Engineer: The target is a fasciclin domain-containing protein, with this sequence: MKNIKKLIFVCCSLMLVLNACKRDQYYTDGGLANPNWNGDMLNYLETKAVRFDTIAQIVKLAGLEDDFRKTDFTFFAPDDGVIKRTIGNMHTPGSLNWYLYTYSLGGKGDTVISLSQISPIVWRKYIQSFMFKGINKLKDYPQIDLSLRSIHPGALYYSYSGSVVNIGVSYASVNGVQYLGARTLEYSYIPDISHPDDNYYTNHIASSDIKPTNGVVHALQDQQYYFGYDIGNFINDVYNTGLGPKPE

The starting nanobody is: QVQLVESGGGLVQPGGSLRLSCAASGFTFEEFAMYWVRQPPGKGLEWVSGINYDGGGAIYADSVEGRFTIIRDNDKKMVYLQMTSLKTEDTAVYYCAKGLFKNGKYQLAYEGQGTQVTVSS

A model of the two together, with the target as the first chain:
Amino acid sequence: MKNIKKLIFVCCSLMLVLNACKRDQYYTDGGLANPNWNGDMLNYLETKAVRFDTIAQIVKLAGLEDDFRKTDFTFFAPDDGVIKRTIGNMHTPGSLNWYLYTYSLGGKGDTVISLSQISPIVWRKYIQSFMFKGINKLKDYPQIDLSLRSIHPGALYYSYSGSVVNIGVSYASVNGVQYLGARTLEYSYIPDISHPDDNYYTNHIASSDIKPTNGVVHALQDQQYYFGYDIGNFINDVYNTGLGPKPE
Amino acid sequence: QVQLVESGGGLVQPGGSLRLSCAASGFTFEEFAMYWVRQPPGKGLEWVSGINYDGGGAIYADSVEGRFTIIRDNDKKMVYLQMTSLKTEDTAVYYCAKGLFKNGKYQLAYEGQGTQVTVSS
């Protein structure tokens, strides 16, 4: 498991090859040797197209291109997989297209086949739910260990859209010594700030401290979540704005 | 408070035309899809047409497609229904409505008095 790969004894051991111990065994999660990116944040997303091509298109549809090229902020980048899962199809219960097909006005069964059918207002709101003021690298976040919440609670951060996330650094244990191992960011969506411990959803970070010419990017791990986490809100917003035309 | 005020109804002959208007206030009109529904005599409400937030997408019930056109003007906060080739079965009270998705169900919120359209020879 990840912990075993990250749980390497500090003193001389054989953990790297035969479970050896080495100083490089304190390897940080996300692992880029050089986090600097020679381009702006949008250029990063466009260039990493296998993961982020759809996200980059959505940033443009949302009218956020200039912000992603010029403005400093922290972006927790979702991948294209979350968009595909959120839109889904008419056979995937709980997805947008399942709702649109099932509860269509007049029995029309209209579904989304193109990103342009969803309002820029909706795309902007949900992209902005992953955008945070300031430049925060892994080192700038507090420790989180929710089994020891009174000691290591993380911290609450408000996105540009007003959603709330608990962000903190977790550390792996090494040979039974807590917090000695690799660091990783935890990104926990909090649906109700009046009950912050209820119904939260935690993403881990696949790659942290990606530094384009503007801002900083932390790439979310590919997990089973929806765009903006509460798909009900996304579906409401799509219904409330209505669908645009299908492309010709 | 959401307010929707319909006007432009009247008596017309079959094959005639009318343009209905809906003045909207009390909400951020340009962010919402808008709809026309109608209530024929002795029947329940039926959906007629809808238009997305900026007017780029419109949908129509099969019974009116090709004859009715829904239009919006976001600067004036108005929705229109241009009706042509009217038939006696188009006789109804027409209501303007705003979309509302609540409790897992999509509903249409209509608040106005409606406007009567009567198609009779």

Analyst: All structures and binding outcomes here are computed predictions, and none has been measured.

Engineer: Numbering sequentially along each chain, true or false: the binder mutation G56F would favor binding.

Analyst: False; it is predicted to disfavor binding. G56, in the binder's CDR2 loop, only grazes target P245, and with phenylalanine there is no reliable pose. The ring may not fit, or the loop may need glycine's flexibility. The start remains the working design.

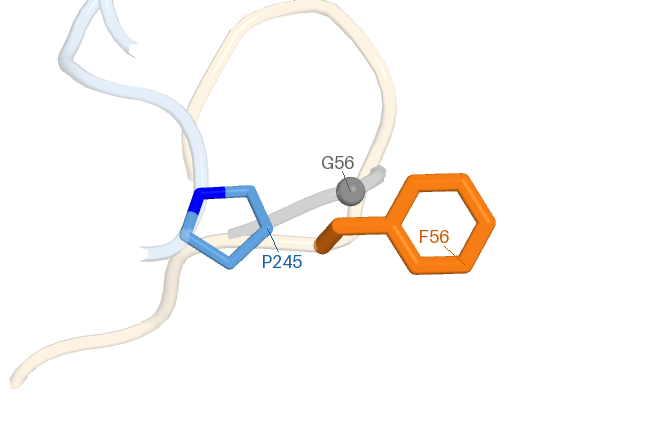
Binder G56F near target P245, with the old side chain gray, the new one orange and target residues blue. Dashes in these pictures mark polar contacts in a single prediction; a bond that most other predictions lack is treated as absent in the text.

Engineer: Is N52I a gain or a loss for binding?

Analyst: A large predicted loss, so it is dropped. N52, also in CDR2, rests against target loop residues G242 and L243. The mutant cannot be placed with confidence. I infer that a branched, nonpolar side chain suits this spot less well than a compact amide.

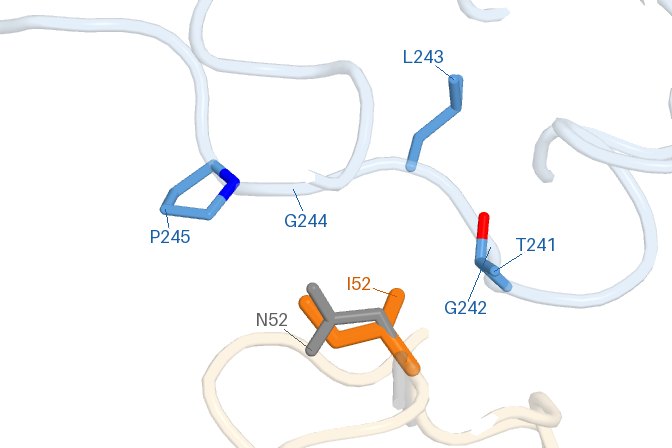
Binder N52I beside the target stretch from T241 to P245.

Engineer: Does Y53S leave binding unchanged?

Analyst: Yes, predicted binding is about the same, and the working design keeps tyrosine. This CDR2 residue lies against target S119, P120, I121 and T241, with a backbone-to-backbone hydrogen bond to T241. Serine touches only T241, but preserves that bond and adds one from its hydroxyl to the T241 backbone. The added bond may offset the lost ring packing.

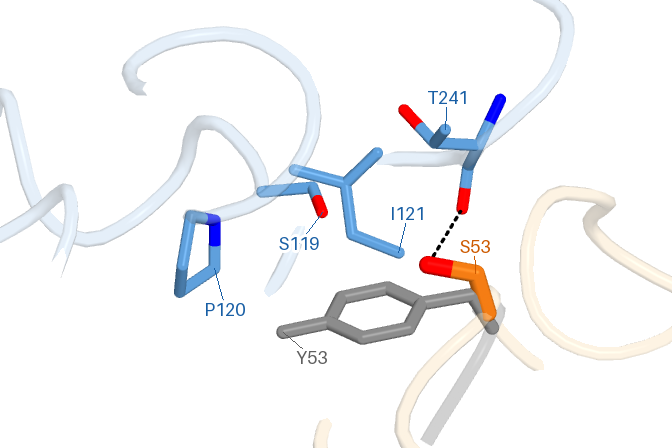
Binder Y53S with target S119, P120, I121 and T241.

Engineer: What happens to affinity when Y106H is introduced?

Analyst: Predicted affinity falls, so tyrosine stays. Y106, in the binder's CDR3, leans on target L105 and on Y239 in a target helix. Histidine yields no trustworthy pose. Its smaller, more polar ring probably covers these hydrophobic side chains less well.

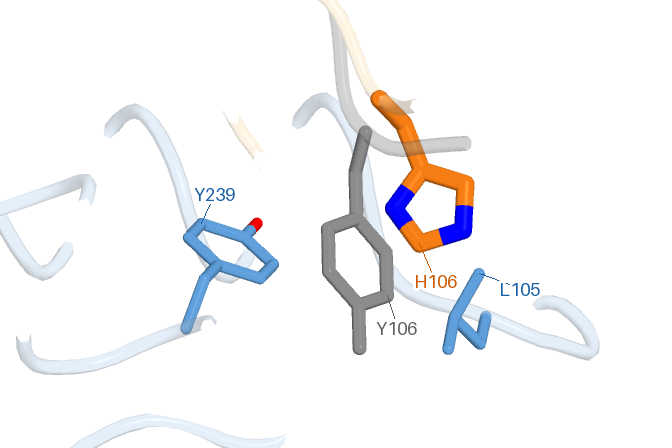
Binder Y106H with target L105 and Y239.

Engineer: Rate E31Y as positive, negative or null for affinity.

Analyst: Strongly negative in the prediction, and it is not kept. E31, in CDR1, touches I121 in a target helix, while the mutant has no dependable placement. Tyrosine might seem a natural partner for isoleucine, so that contact does not explain the loss. Glutamate's charge or polarity may matter.

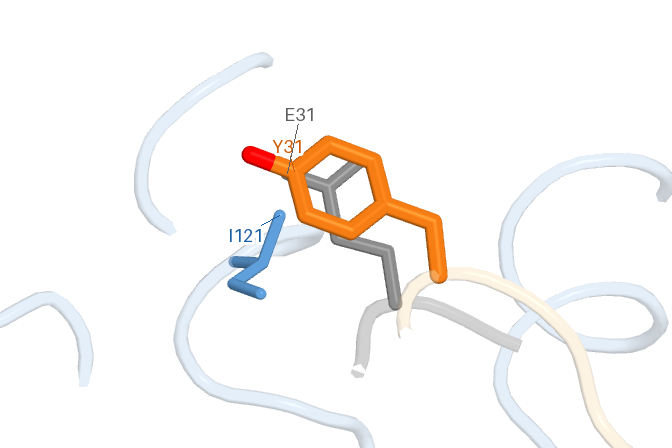
Binder E31Y next to target I121.

Engineer: True or false: relative to the working design, L100R would favor binding.

Analyst: False; it is expected to weaken binding, so leucine stays. L100, in CDR3, only brushes target N240. With arginine the pose is uncertain. A long, charged side chain may be hard to accommodate near that helix, though so faint a contact offers little evidence.

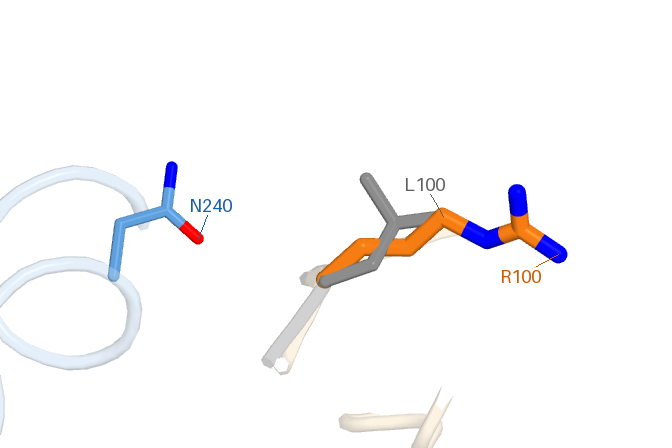
Binder L100R near target N240.

Engineer: Would you call N52K a gain or a loss?

Analyst: A large loss in computed binding. Asparagine's fit against target G242 and L243 again gives way to an uncertain pose. Since both hydrophobic isoleucine and charged lysine fare badly, the site seems to prefer asparagine's particular shape and neutral polarity. Binder N52 stays.

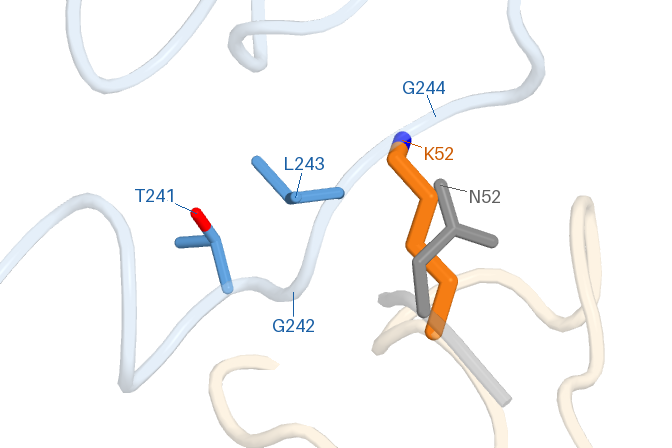
Binder N52K with target T241, G242, L243 and G244.

Engineer: Does G57S leave binding unchanged?

Analyst: No, predicted binding goes up. G57, in CDR2, merely skims target L243, G244 and P245, whereas serine settles against G244 and P245. A small side chain plausibly fills a gap beside this loop, where the target's own glycine allows a close approach. G57S joins the working design.

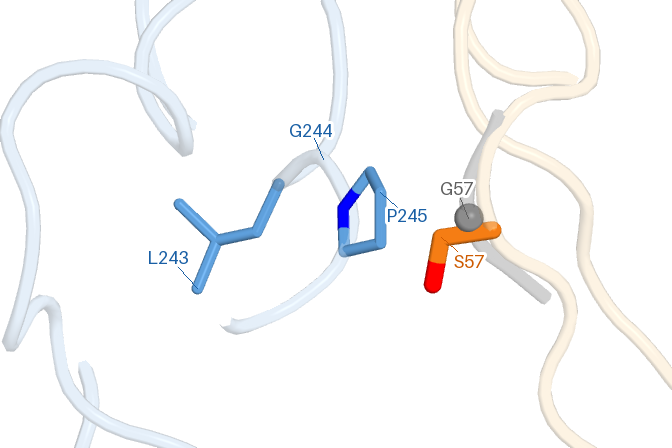
Binder G57S with target L243, G244 and P245.

Engineer: What happens to affinity when E31L is added?

Analyst: Modelled affinity falls sharply, so glutamate stays. Leucine lies against target I121 just as glutamate does, and the contacts leave the drop unexplained. Together with E31Y, it suggests that the position benefits from an acidic or very polar side chain despite its hydrophobic neighbor.

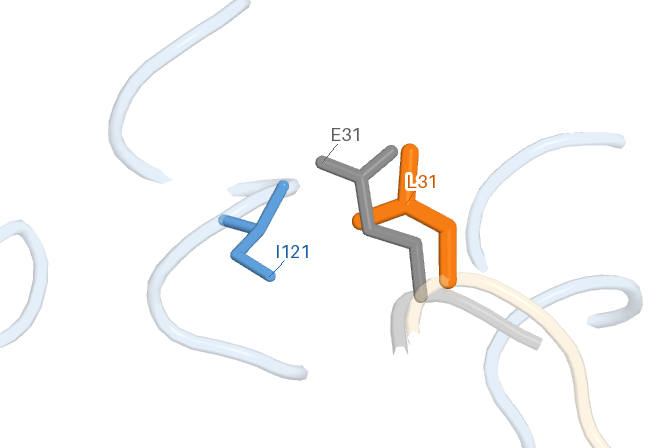
Binder E31L next to target I121.

Engineer: How do you rate A33S: positive, negative or null?

Analyst: Negative for predicted affinity, and it is set aside. The backbone of A33, in CDR1, hydrogen-bonds to the backbone of target N240. Serine retains that bond and also reaches the N240 backbone with its hydroxyl. The contacts alone do not account for the loss; crowding, or the cost of stripping water from the hydroxyl, may outweigh the new bond.

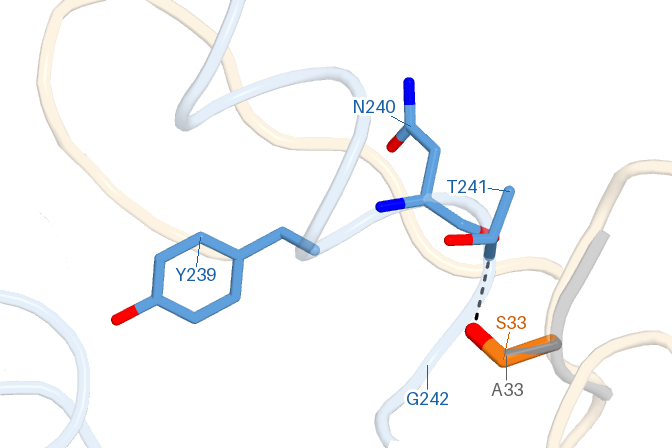
Binder A33S with target Y239, N240, T241 and G242.

Engineer: True or false: Y35N would favor binding.

Analyst: True, according to the prediction. Y35, on the strand just after CDR1, presses against target L105, which the shorter asparagine hardly reaches. Elsewhere, binder Y53 gains packing against target P120 compared with the working design. Removing the bulky ring may let the binder seat itself better. The working design now carries Y35N+G57S.

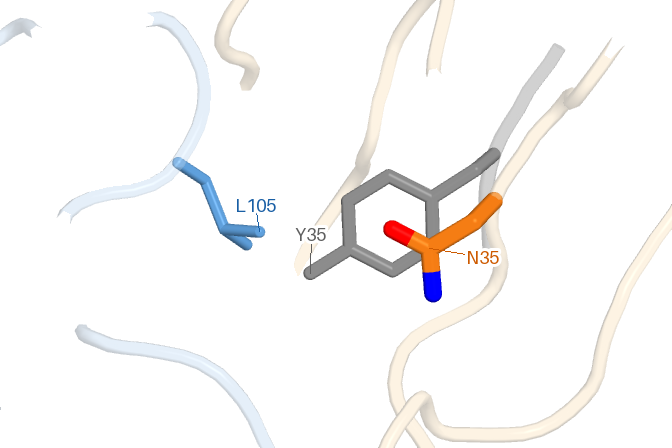
Binder Y35N near target L105.

Engineer: Is the I59Y mutant a gain or a loss, in your view?

Analyst: Seemingly a loss, as computed, so isoleucine stays. I59, on the strand leaving CDR2, makes a hydrophobic contact with target L105. Tyrosine trades this for a hydrogen bond to the backbone of target L243. Binder S57 also loses its packing against target P245, and binder L100 its packing against target L105. The longer side chain appears to shift the interface, costing more than its bond returns.

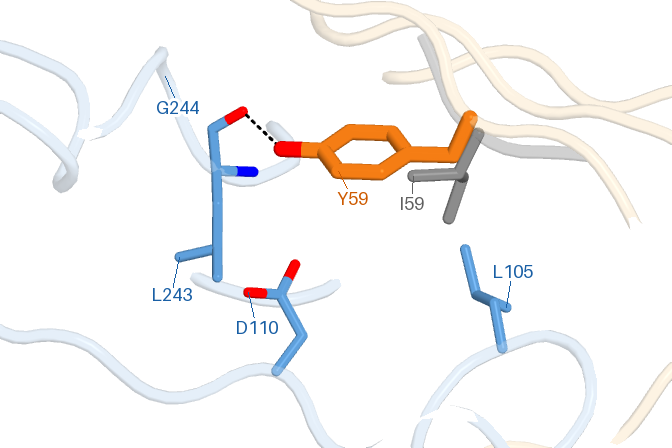
Binder I59Y with target L105, D110, L243 and G244.

Engineer: Does Y53L leave binding unchanged?

Analyst: No, predicted binding goes down a long way, and tyrosine is retained. Its ring spans target S119 to I121 while its backbone bonds to target T241, but leucine gives no credible pose. Serine was tolerated, although in an earlier working design. Perhaps the position needs either a broad ring or a small hydrogen-bonding group, and leucine supplies neither.

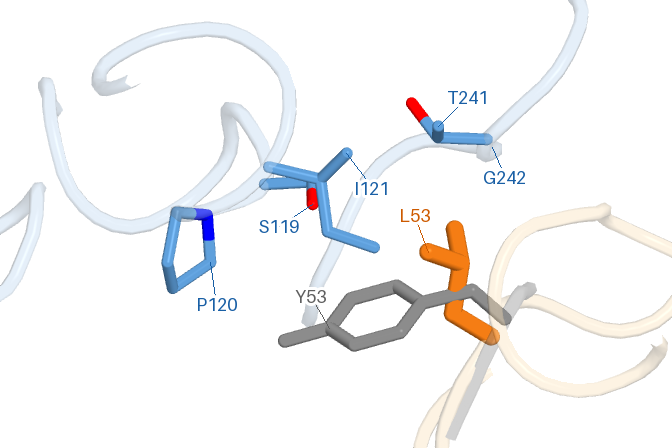
Binder Y53L laid onto the earlier design's pose, with target S119, P120, I121, T241 and G242.

Engineer: What happens to affinity when N52I is introduced on top of Y35N+G57S?

Analyst: Computed affinity falls steeply, as it does in the starting design. Asparagine still sits against target G242 and L243, and isoleucine again leaves the pose unresolved. The preference for asparagine seems to survive the changes nearby, so the working design is unaltered.

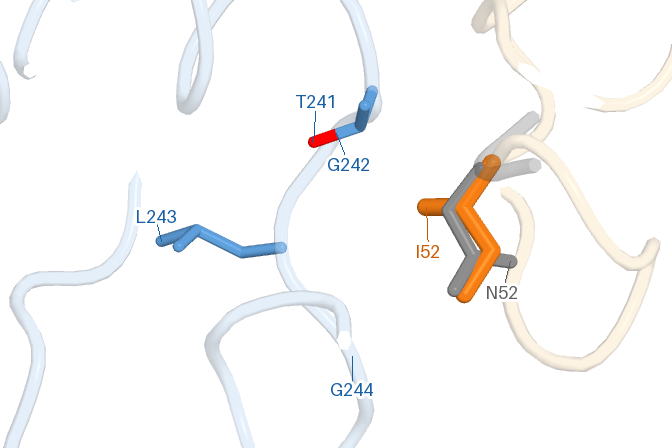
Binder N52I with target T241, G242, L243 and G244.

Engineer: Rate F32K as positive, negative or null for affinity.

Analyst: Positive, the prediction says, and it is carried forward. F32, in CDR1, lies against target N240, which lysine only just reaches. Binder Y106 gains packing against target Y239, while binder Y53 loses it with target P120, and binder L100 with target L105. These mixed changes give no clear cause. A flexible, polar side chain may sit more easily near the target's asparagine and let CDR3 settle on the helix.

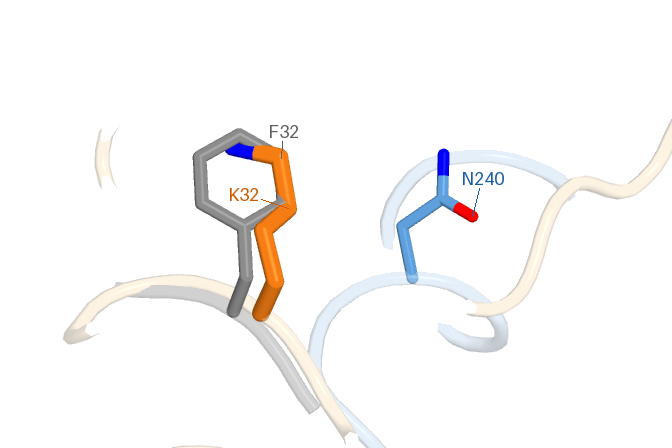
Binder F32K near target N240.

Engineer: Which design ranks best overall?

Analyst: F32K+Y35N+G57S, whose predicted binding is far better than the start's, with moderate confidence in the modelled interface. Its sequence is: QVQLVESGGGLVQPGGSLRLSCAASGFTFEEKAMNWVRQPPGKGLEWVSGINYDGGSAIYADSVEGRFTIIRDNDKKMVYLQMTSLKTEDTAVYYCAKGLFKNGKYQLAYEGQGTQVTVSS

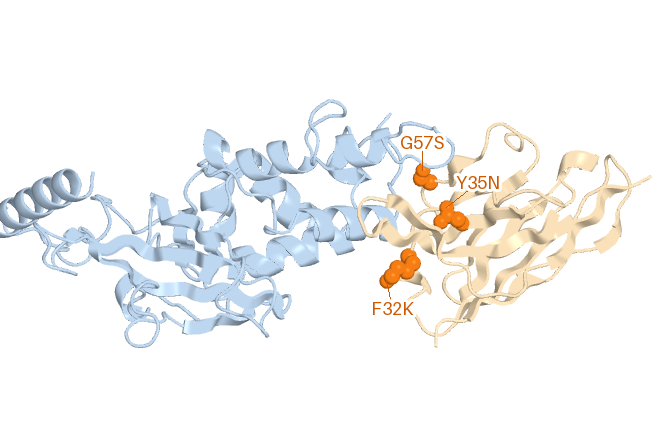
The whole final complex, with the target pale blue, the binder pale orange and the side chains of F32K, Y35N and G57S as orange spheres.

Engineer: What does this target want from a binder?

Analyst: The predictions favor a close fit along target N240 to P245, where a helix runs into a loop. Binder A33 and Y53 hydrogen-bond through their backbones to target N240 and T241, and binder N52 and S57 line the loop. Compact residues suit most of this stretch: alanine at binder position 33, asparagine at 52, glycine at 56 and serine at 57. Position 53 accepts tyrosine or serine, and 31 does best with glutamate.

Target L105 and Y239 draw hydrophobic and aromatic partners. Binder W47, I59, Y106 and L108 surround the leucine, while binder F101 and Y106 meet the tyrosine, with F101 also reaching target Y99, I235 and N236. Target K108 forms salt bridges with binder D62 and E65 and a hydrogen bond with the backbone of binder Y60. Of these binder positions, only 59 and 106 are varied, so the roles of the others rest on the modelled structure alone.

In the binder, the predictions prefer lysine at 32 and asparagine at 35 to the original aromatic rings, even though both touch the target less. They weigh most heavily against isoleucine or lysine at 52, leucine at 53, and tyrosine or leucine at 31. They also disfavor phenylalanine at 56, arginine at 100 and histidine at 106, as well as serine at 33 and tyrosine at 59, where a new hydrogen bond comes with weaker predicted binding.